# Side-chain substitutions in a nanobody against a DUF551 domain-containing protein

Target, a DUF551 domain-containing protein: MQWTSVKFQLPQPTKQVSWYIVNTDKGVGFAEFNPLTGFSNIVIIDNSQYFNLEITHWMPLPPPPSSN

Starting nanobody: QVQLVESGGGLVQAGGSLRLSCAASGFGFLILAMRWYRQAPGKEREWVAAILVILDRTYYADSVKGRFTISRDNAKNTVYLQMNSLKPEDTAVYYCNVLILGGDDSLYDYWGQGTQVTVSA

Modelled complex:
Amino acid sequence: MQWTSVKFQLPQPTKQVSWYIVNTDKGVGFAEFNPLTGFSNIVIIDNSQYFNLEITHWMPLPPPPSSN
Amino acid sequence: QVQLVESGGGLVQAGGSLRLSCAASGFGFLILAMRWYRQAPGKEREWVAAILVILDRTYYADSVKGRFTISRDNAKNTVYLQMNSLKPEDTAVYYCNVLILGGDDSLYDYWGQGTQVTVSA
């Protein structure tokens, strides 16, 4: 897995809502991405809440295991 | 559905060591992060340490850096907190937390019931 800079490319999800690993100026975490509205619902690894985050990079998550 | 089982708490003298364990079980999820929090009497719960599982990276609160080490068993969904050089101010209920991506593509976090750590002067 490799980081992708948001300046180079944004995620291109095949679903309406998808989660990504994100690197931010306040730490590493996870975020949803919607192509129309951007990143949202950011969860930083230290569980702190930030209003003004700058997401710099992202990485895809592997799919969760299926129940079958 | 995730189930968490914590263990390893107890009473120890200042300067001593304890190792906490937390085993996560269940199906239909991807573990993203495993974390430790603590809550002392009369205080808010505070973050202590985390491991970002898929990148295998560790993070610590400033108050515990150099004294506490978070780790996991690669063969199990088990996280550990090695606590060295314990101080009376480390006395708290310690909670395990896991952050998962569920089979429905939703992000969830789960909490253990907590384990008491008491450090006497």

The site was largely hydrophobic. Target strands supplied Trp19, Ile21, Val28, Phe30 and Met59, one loop supplied Val43 to Asn47, and a proline-rich stretch ran from Leu61 to Ser67.

In the starting binder's CDR1, Leu30 lay on target Pro62 and Pro64, Leu32 met target Phe30 and Leu61, and Arg35 hydrogen-bonded to the backbone of target Ile45. CDR2 covered target Val28, Phe30 and Ile45 and extended to Trp3, Ile21, Met59 and Pro62. CDR3 reached target Lys15, Trp19, Phe30 and Val43, while framework Tyr37 and Trp47 met target Asn47 and Asp46, respectively.

Numbering is sequential along each chain and follows no antibody scheme, and all substitutions were in the binder. Each trial was made from and compared with the baseline, the best design up to that point. All structures and outcomes were computational predictions, so real binding may differ.

## Trial 1

Leu52 to Val, Gly102 to Ile, Asp105 to Ser and Leu107 to Gly together scored below the starting design. The variant could not be placed reliably on the target. Leu52 had lain against target Val28, Phe30 and Ile45, Leu107 against target Trp19 and Val43, and Asp105 had formed a salt bridge with target Lys15. Trimming the leucines and removing the charge may have weakened several anchors at once.

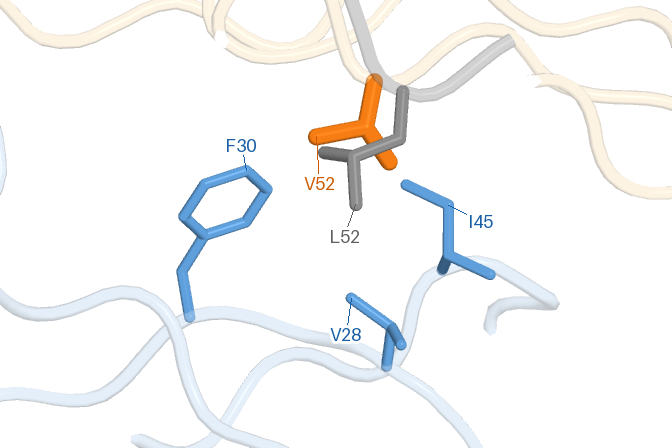
Leu52 to Val, with the old side chain in gray, the new one in orange, and target Val28, Phe30 and Ile45 in blue. Only one of the repeated predictions is pictured each time, with dashes for its possible hydrogen bonds; a bond that most other predictions lack is treated as absent in the text.

## Trial 2

Leu30 to Gly with Tyr59 to Asn was predicted to be harmful. Leu30 had rested on target Pro62 and Pro64, whereas glycine only grazed Pro64. Asn59 kept neither of the tyrosine's contacts, with target Val28 and Ile45. Both substitutions removed nonpolar surface, a plausible cost at this site.

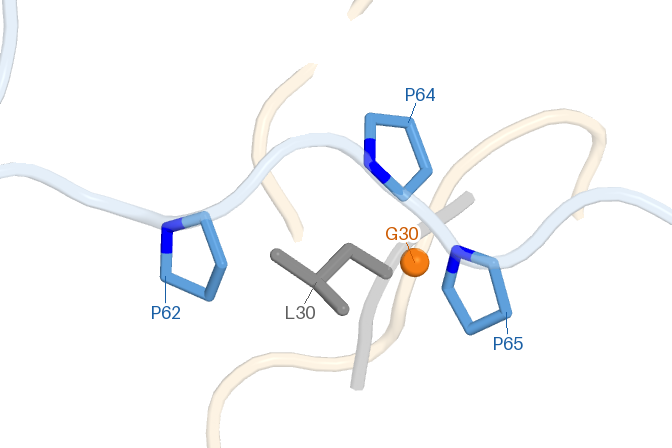
Leu30 to Gly beside target Pro62, Pro64 and Pro65.

## Trial 3

Leu101 to Tyr and Gly103 to Gln scored above the baseline, and both were carried forward. Tyr101 kept the leucine's contact with target Trp19 and added Leu61 and Pro64. Where Gly103 had only brushed target Pro64, glutamine hydrogen-bonded to the backbone of Pro65. Binder Leu107 also gained target Phe30. Aromatic rings fit well against prolines, and an amide can satisfy an exposed backbone carbonyl, so either substitution could have contributed.

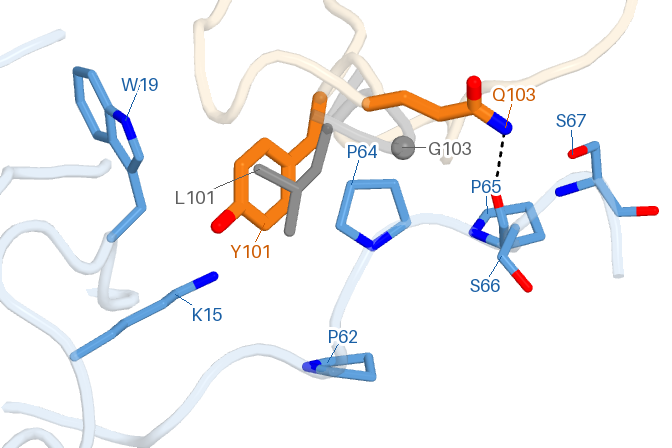
Leu101 to Tyr and Gly103 to Gln with target Trp19, Pro62, Pro64 and Pro65.

## Trial 4

Ala33 to Val with Ala50 to Leu was expected to help, and the pair joined the baseline. Ala33 had scarcely reached target Ile45, but valine settled against both Ile45 and Phe30. Leu50 kept the alanine's contact with target Ile45 and added Asp46. The larger aliphatic side chains probably filled spare room around target Ile45, outweighing the loss of binder Tyr59's contact with target Val28.

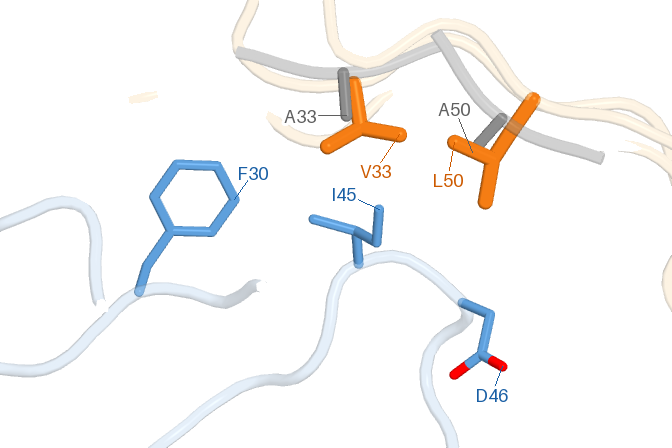
Ala50 to Leu and Ala33 to Val with target Phe30, Ile45 and Asp46.

## Trial 5

The variant with Phe27 to Ser and Ile54 to Trp scored below the baseline. Phe27 had leaned on target Ser67, which serine hardly reached. Trp54 retained target Ile21 and Pro62 and added Met1 and Leu61, so broader contact did not ensure a better design. The indole may have fitted awkwardly, although its effect was not isolated.

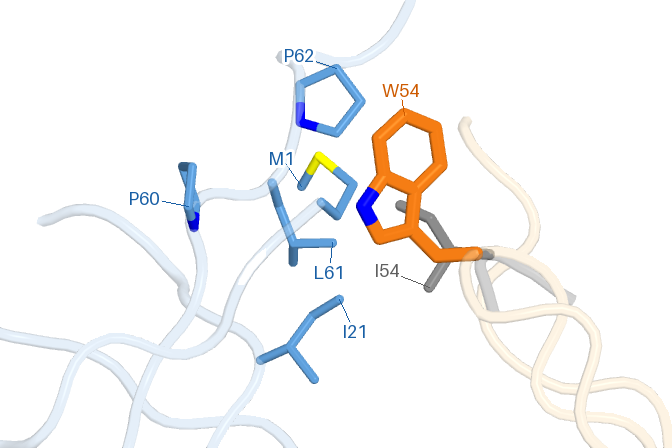
Ile54 to Trp among target Met1, Ile21, Leu61 and Pro62.

## Trial 6

Gly28 to Phe and Leu30 to Phe were together expected to hurt. Position 28 lost its light touch on target Pro64 through Ser67, and the ring at 30 only skimmed target Pro62, where leucine had packed. Binder Phe29 gained target Pro64, but Leu32 lost target Leu61, Tyr101 lost target Pro64, and Gln103 lost its bond to target Pro65. The added bulk seemed to disturb how CDR1 and CDR3 met the proline-rich stretch.

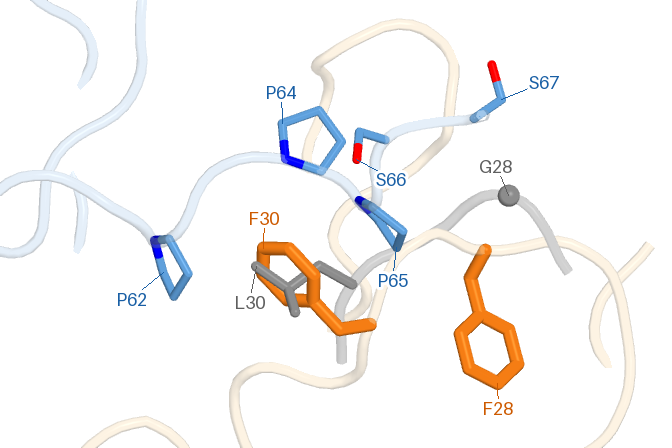
Leu30 to Phe and Gly28 to Phe along target Pro62 and Pro64 through Ser67.

## Trial 7

Phe27 to Asp with Gln103 to Leu was predicted to be harmless but no improvement, so the baseline stood. Asp27 gave up the contact with target Ser67. In this baseline Gln103 had hydrogen-bonded to target Pro65 and Ser67 and lain against Ser66, whereas leucine rested on target Pro64. Nonpolar packing may have compensated for the lost hydrogen bonds.

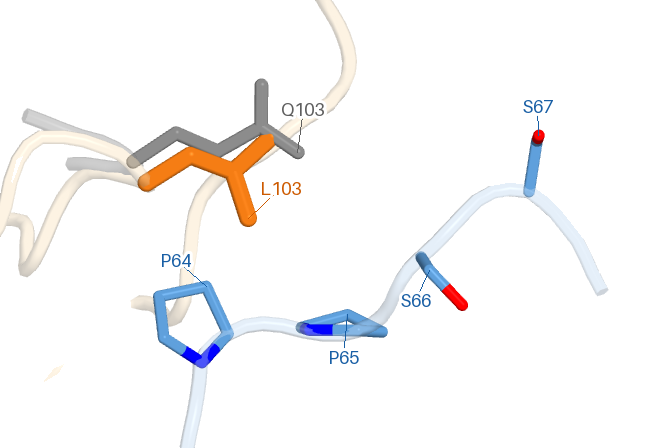
Gln103 to Leu beside target Pro64, Pro65, Ser66 and Ser67.

## Trial 8

Combining Phe29 to His with Tyr59 to Gly was predicted to be harmful. Position 29 stayed at the fringe of the interface, near target Pro65. Gly59 lost the tyrosine's packing against target Ile45, and binder Leu32 lost target Leu61. As in trial 2, the result suggested a role for the ring at 59, though neither trial changed it alone.

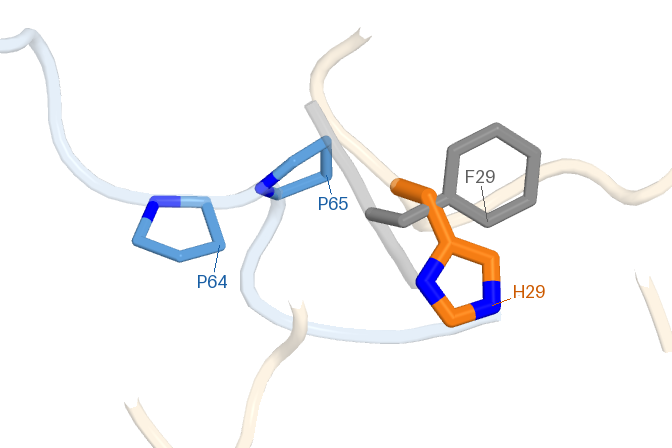
Phe29 to His near target Pro64 and Pro65.

## Trial 9

Leu30 to Tyr, Leu55 to Asp, Tyr101 to His and Leu107 to Ser scored far below the baseline. No dependable binding arrangement emerged. Previously, Leu30 had met target Pro62, Leu55 target Met59, and both Tyr101 and Leu107 target Trp19. More polar side chains probably suited these partners poorly, since they would shed water with little in return.

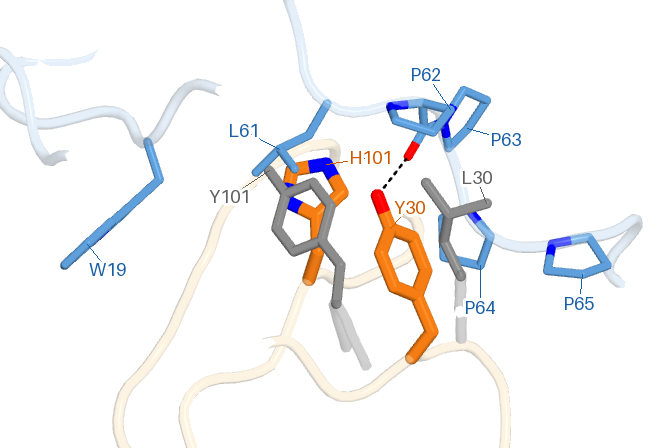
Tyr101 to His and Leu30 to Tyr with target Trp19 and Leu61 through Pro65.

## Trial 10

Phe27 to Tyr, Leu32 to Phe, Leu52 to Met and Tyr101 to Phe were expected to hurt badly as a set. The binder's position became uncertain, even though the substitutions were chemically mild. Leu32 and Leu52 had both contacted target Phe30, so their exact shape may have mattered as well as their hydrophobicity. Effects of the hydroxyl added at 27 or removed at 101 could not be excluded.

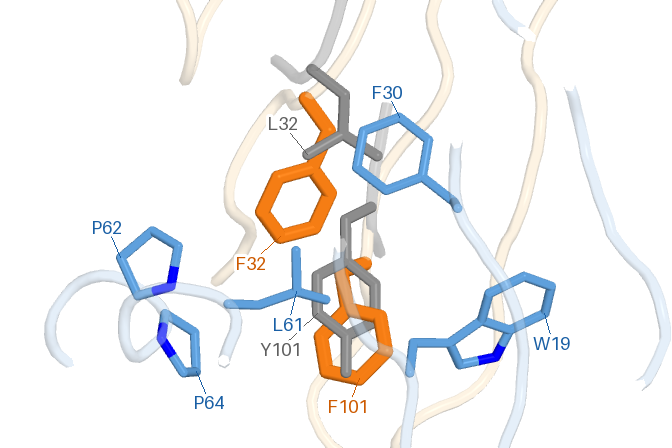
Tyr101 to Phe and Leu32 to Phe with target Trp19, Phe30, Leu61 and Pro64.

## Trial 11

A variant carrying Leu99 to Asn, Tyr101 to Arg, Asp105 to Asn and Tyr108 to Thr scored far below the baseline. Its contacts could not be assigned with confidence. Leu99 had covered target Phe30, and Tyr101 target Trp19, Leu61 and Pro64, so an amide and a charge there were likely liabilities. Asp105 by now lay against target Val17 with a backbone hydrogen bond to Trp19, while binder Tyr108 had no consistent partner.

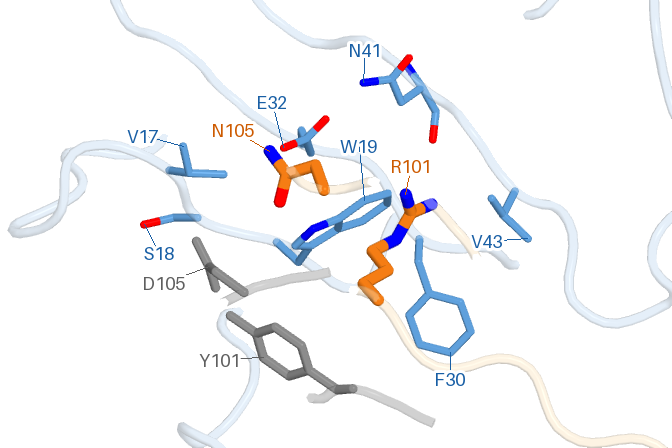
Tyr101 to Arg and Asp105 to Asn, overlaid on the baseline's pose, with target Val17, Trp19, Phe30 and Glu32.

## Trial 12

Leu52 to Lys with Asp105 to Tyr was predicted to be very harmful. The complex was left poorly defined. In the old arrangement, lysine would have brought a charge among target Val28, Phe30 and Ile45, with nothing there to pair with it. That seemed the likelier cause, though a bulky Tyr105 near target Val17 and Trp19 may have contributed.

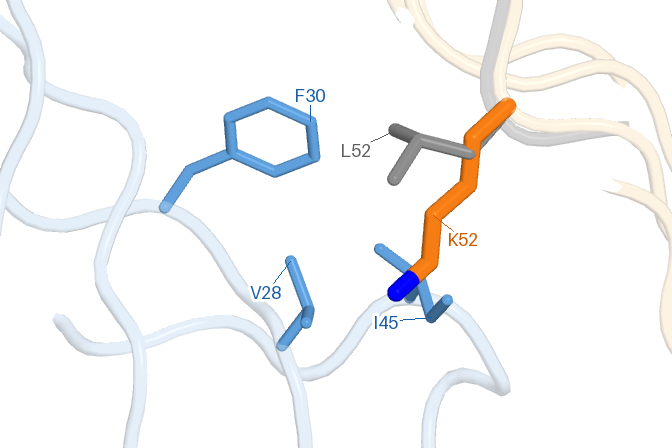
Leu52 to Lys, overlaid on the baseline's pose, with target Val28, Phe30 and Ile45.

## Trial 13

Tyr101 to Met and Asp105 to Ile scored about level with the baseline and were not kept. Met101 held target Trp19 and Pro64 but lost Leu61. Ile105 preserved the contact with target Val17 and the backbone bond to Trp19, and both it and binder Leu30 gained target Pro64. A main-chain bond needs no particular side chain, which may explain why the aspartate could be replaced.

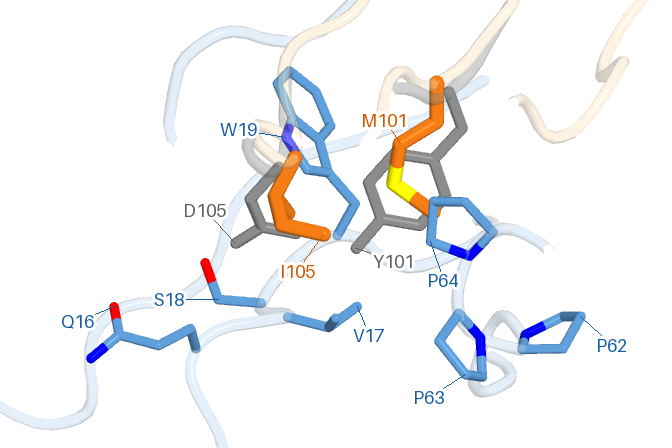
Tyr101 to Met and Asp105 to Ile with target Val17, Trp19 and Pro62 through Pro64.

## Trial 14

Leu32 to Val with Tyr101 to Asp was expected to hurt severely. No trustworthy pose was found. Valine may have been too short to replace leucine against target Phe30 and Leu61, and aspartate offered a charge where a ring had covered target Trp19, Leu61 and Pro64. Either could account for the drop.

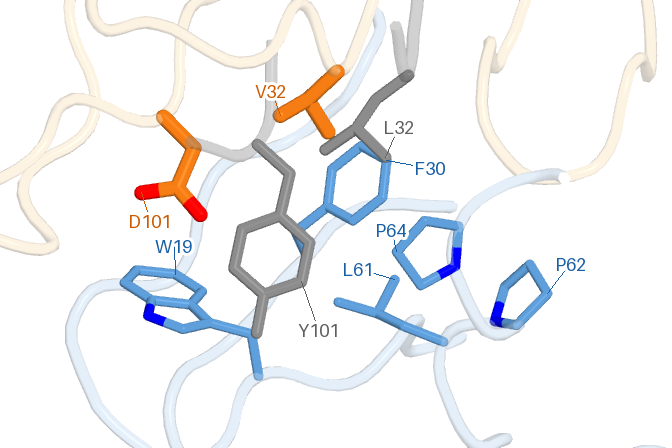
Tyr101 to Asp and Leu32 to Val with target Trp19, Phe30, Leu61 and Pro64.

## Trial 15

Phe29 to Gly, Leu30 to Met, Gly102 to Leu and Asp105 to Asn were predicted to be helpful together, and all entered the baseline. Position 30 shifted from target Pro62 to Pro64, and binder Tyr101 gained target Pro63. Asn105 lost target Val17 but kept the backbone bond to Trp19, while positions 29 and 102 still only grazed target Pro64. A better fit around the prolines was possible, but these small shifts did not clearly explain the gain.

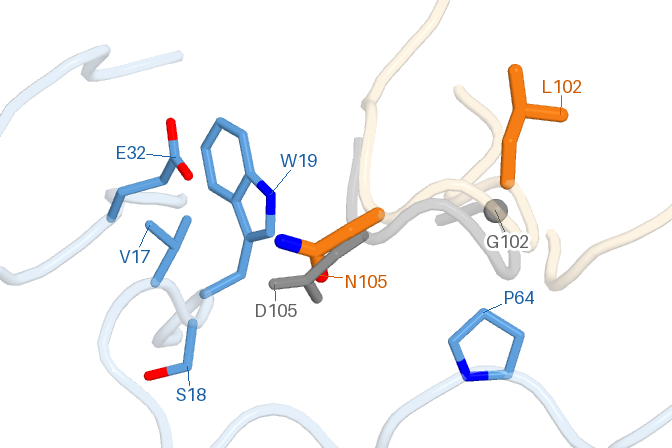
Asp105 to Asn and Gly102 to Leu with target Val17, Trp19 and Pro64.

## Trial 16

Gln103 to Ile with Asp109 to Leu scored far below the new baseline. Ile103 lost the hydrogen bond to target Pro65 and only brushed Pro64 and Pro65, without the packing that leucine had found in trial 7. Position 109 remained in marginal contact with target Asn47. An uncompensated loss at 103 may have mattered, but the contacts left the size of the drop unexplained.

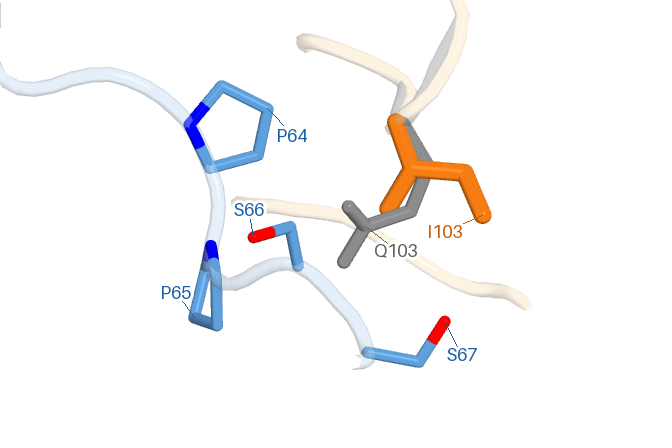
Gln103 to Ile beside target Pro64 through Ser67.

## Trial 17

Leu50 to Ala and Gln103 to Gly, both returns to starting residues, were expected to hurt. Ala50 lost target Asp46 and hardly reached Ile45, and Gly103 exchanged the bond to target Pro65 for a faint touch on Pro64. This agreed with trials 3 and 4, without showing which position mattered more.

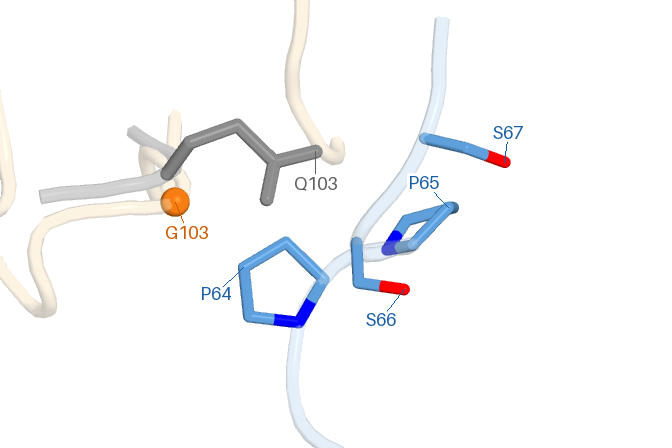
Gln103 to Gly beside target Pro64 through Ser67.

## Trial 18

The combination of Leu50 to Tyr, Leu99 to Arg, Leu107 to Ile and Asp109 to Tyr was predicted to be strongly harmful. The binder had no convincing placement. Tyrosine may have crowded the space Leu50 filled by target Ile45 and Asp46, and arginine would have put a charge against target Phe30. Altered branching at 107 could also have disturbed packing on target Trp19 and Phe30.

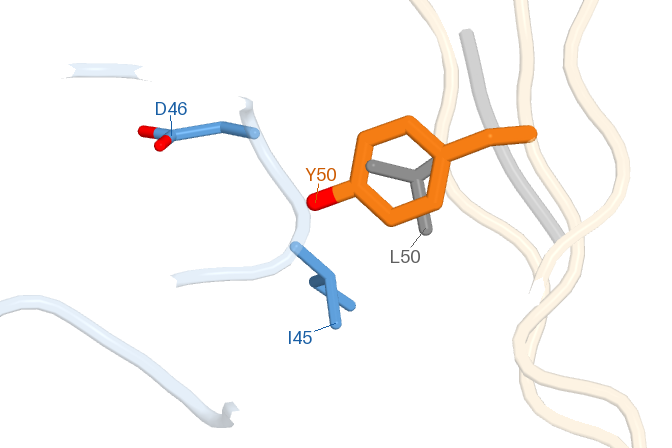
Leu50 to Tyr beside target Ile45 and Asp46.

## Trial 19

Arg35 to Asp with Ile54 to Val scored far below the baseline. The predicted complex was too uncertain to interpret. Arg35 had hydrogen-bonded to the backbone of target Ile45, a role that short, negatively charged aspartate was unlikely to fill. Valine also trimmed a side chain that had met target Met1, Ile21 and Pro62, so the charge reversal could not be given all the blame.

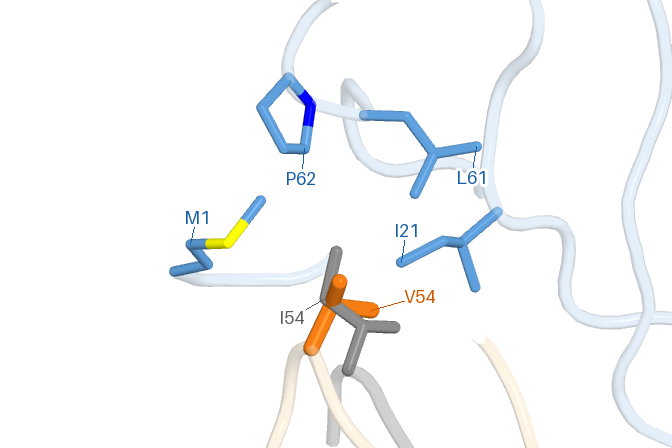
Ile54 to Val among target Met1, Ile21, Leu61 and Pro62.

## The final design

The best design overall came from trial 15: QVQLVESGGGLVQAGGSLRLSCAASGFGGMILVMRWYRQAPGKEREWVALILVILDRTYYADSVKGRFTISRDNAKNTVYLQMNSLKPEDTAVYYCNVLIYLQDNSLYDYWGQGTQVTVSA

It carried Phe29 to Gly, Leu30 to Met, Ala33 to Val, Ala50 to Leu, Leu101 to Tyr, Gly102 to Leu, Gly103 to Gln and Asp105 to Asn. It scored far above the starting design, and its interface was predicted with moderate confidence.

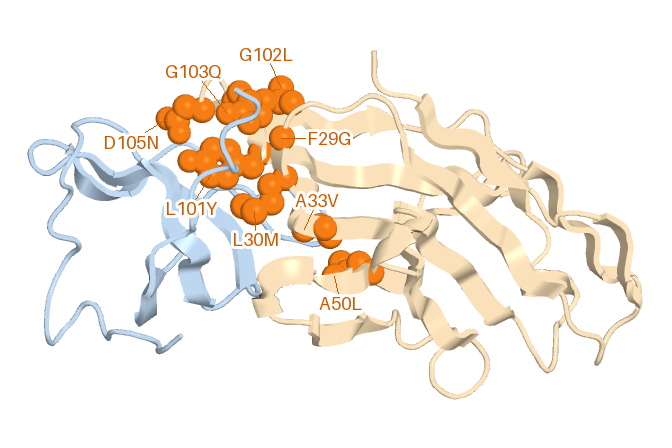
The final complex, with the target in pale blue, the binder in pale orange and side chains that differ from the start as orange spheres.

## What the predictions favored

Every trial combined substitutions, so preferences at single positions remained inferences. The predictions favored a closely fitted aliphatic surface over target Phe30 and Ile45, made of binder Leu32, Val33, Leu50, Leu52 and Leu99. Beside it they favored keeping Tyr59 against target Ile45 and Arg35 bonded to that residue's backbone, with Ile54 on target Ile21 and Pro62 and Leu55 on target Met59.

Around target Trp19 and the prolines, they favored binder Leu107, a large uncharged residue at 101 (tyrosine, with methionine tolerated), and methionine or leucine at 30. Position 103 did best with a definite interaction, either glutamine's hydrogen bond or leucine's packing. Position 105 bonded to target Trp19 through the backbone and accepted aspartate, asparagine or isoleucine.

The predictions disfavored variants that put charged or small polar residues on the hydrophobic surface, stripped back contacting side chains, or reversed the charge at binder position 35. Variants with new aromatic rings at binder positions 28, 30, 32, 50 or 54 also fell behind. Added size appeared useful where there was room to fill, as when valine and leucine replaced the binder's alanines facing target Ile45.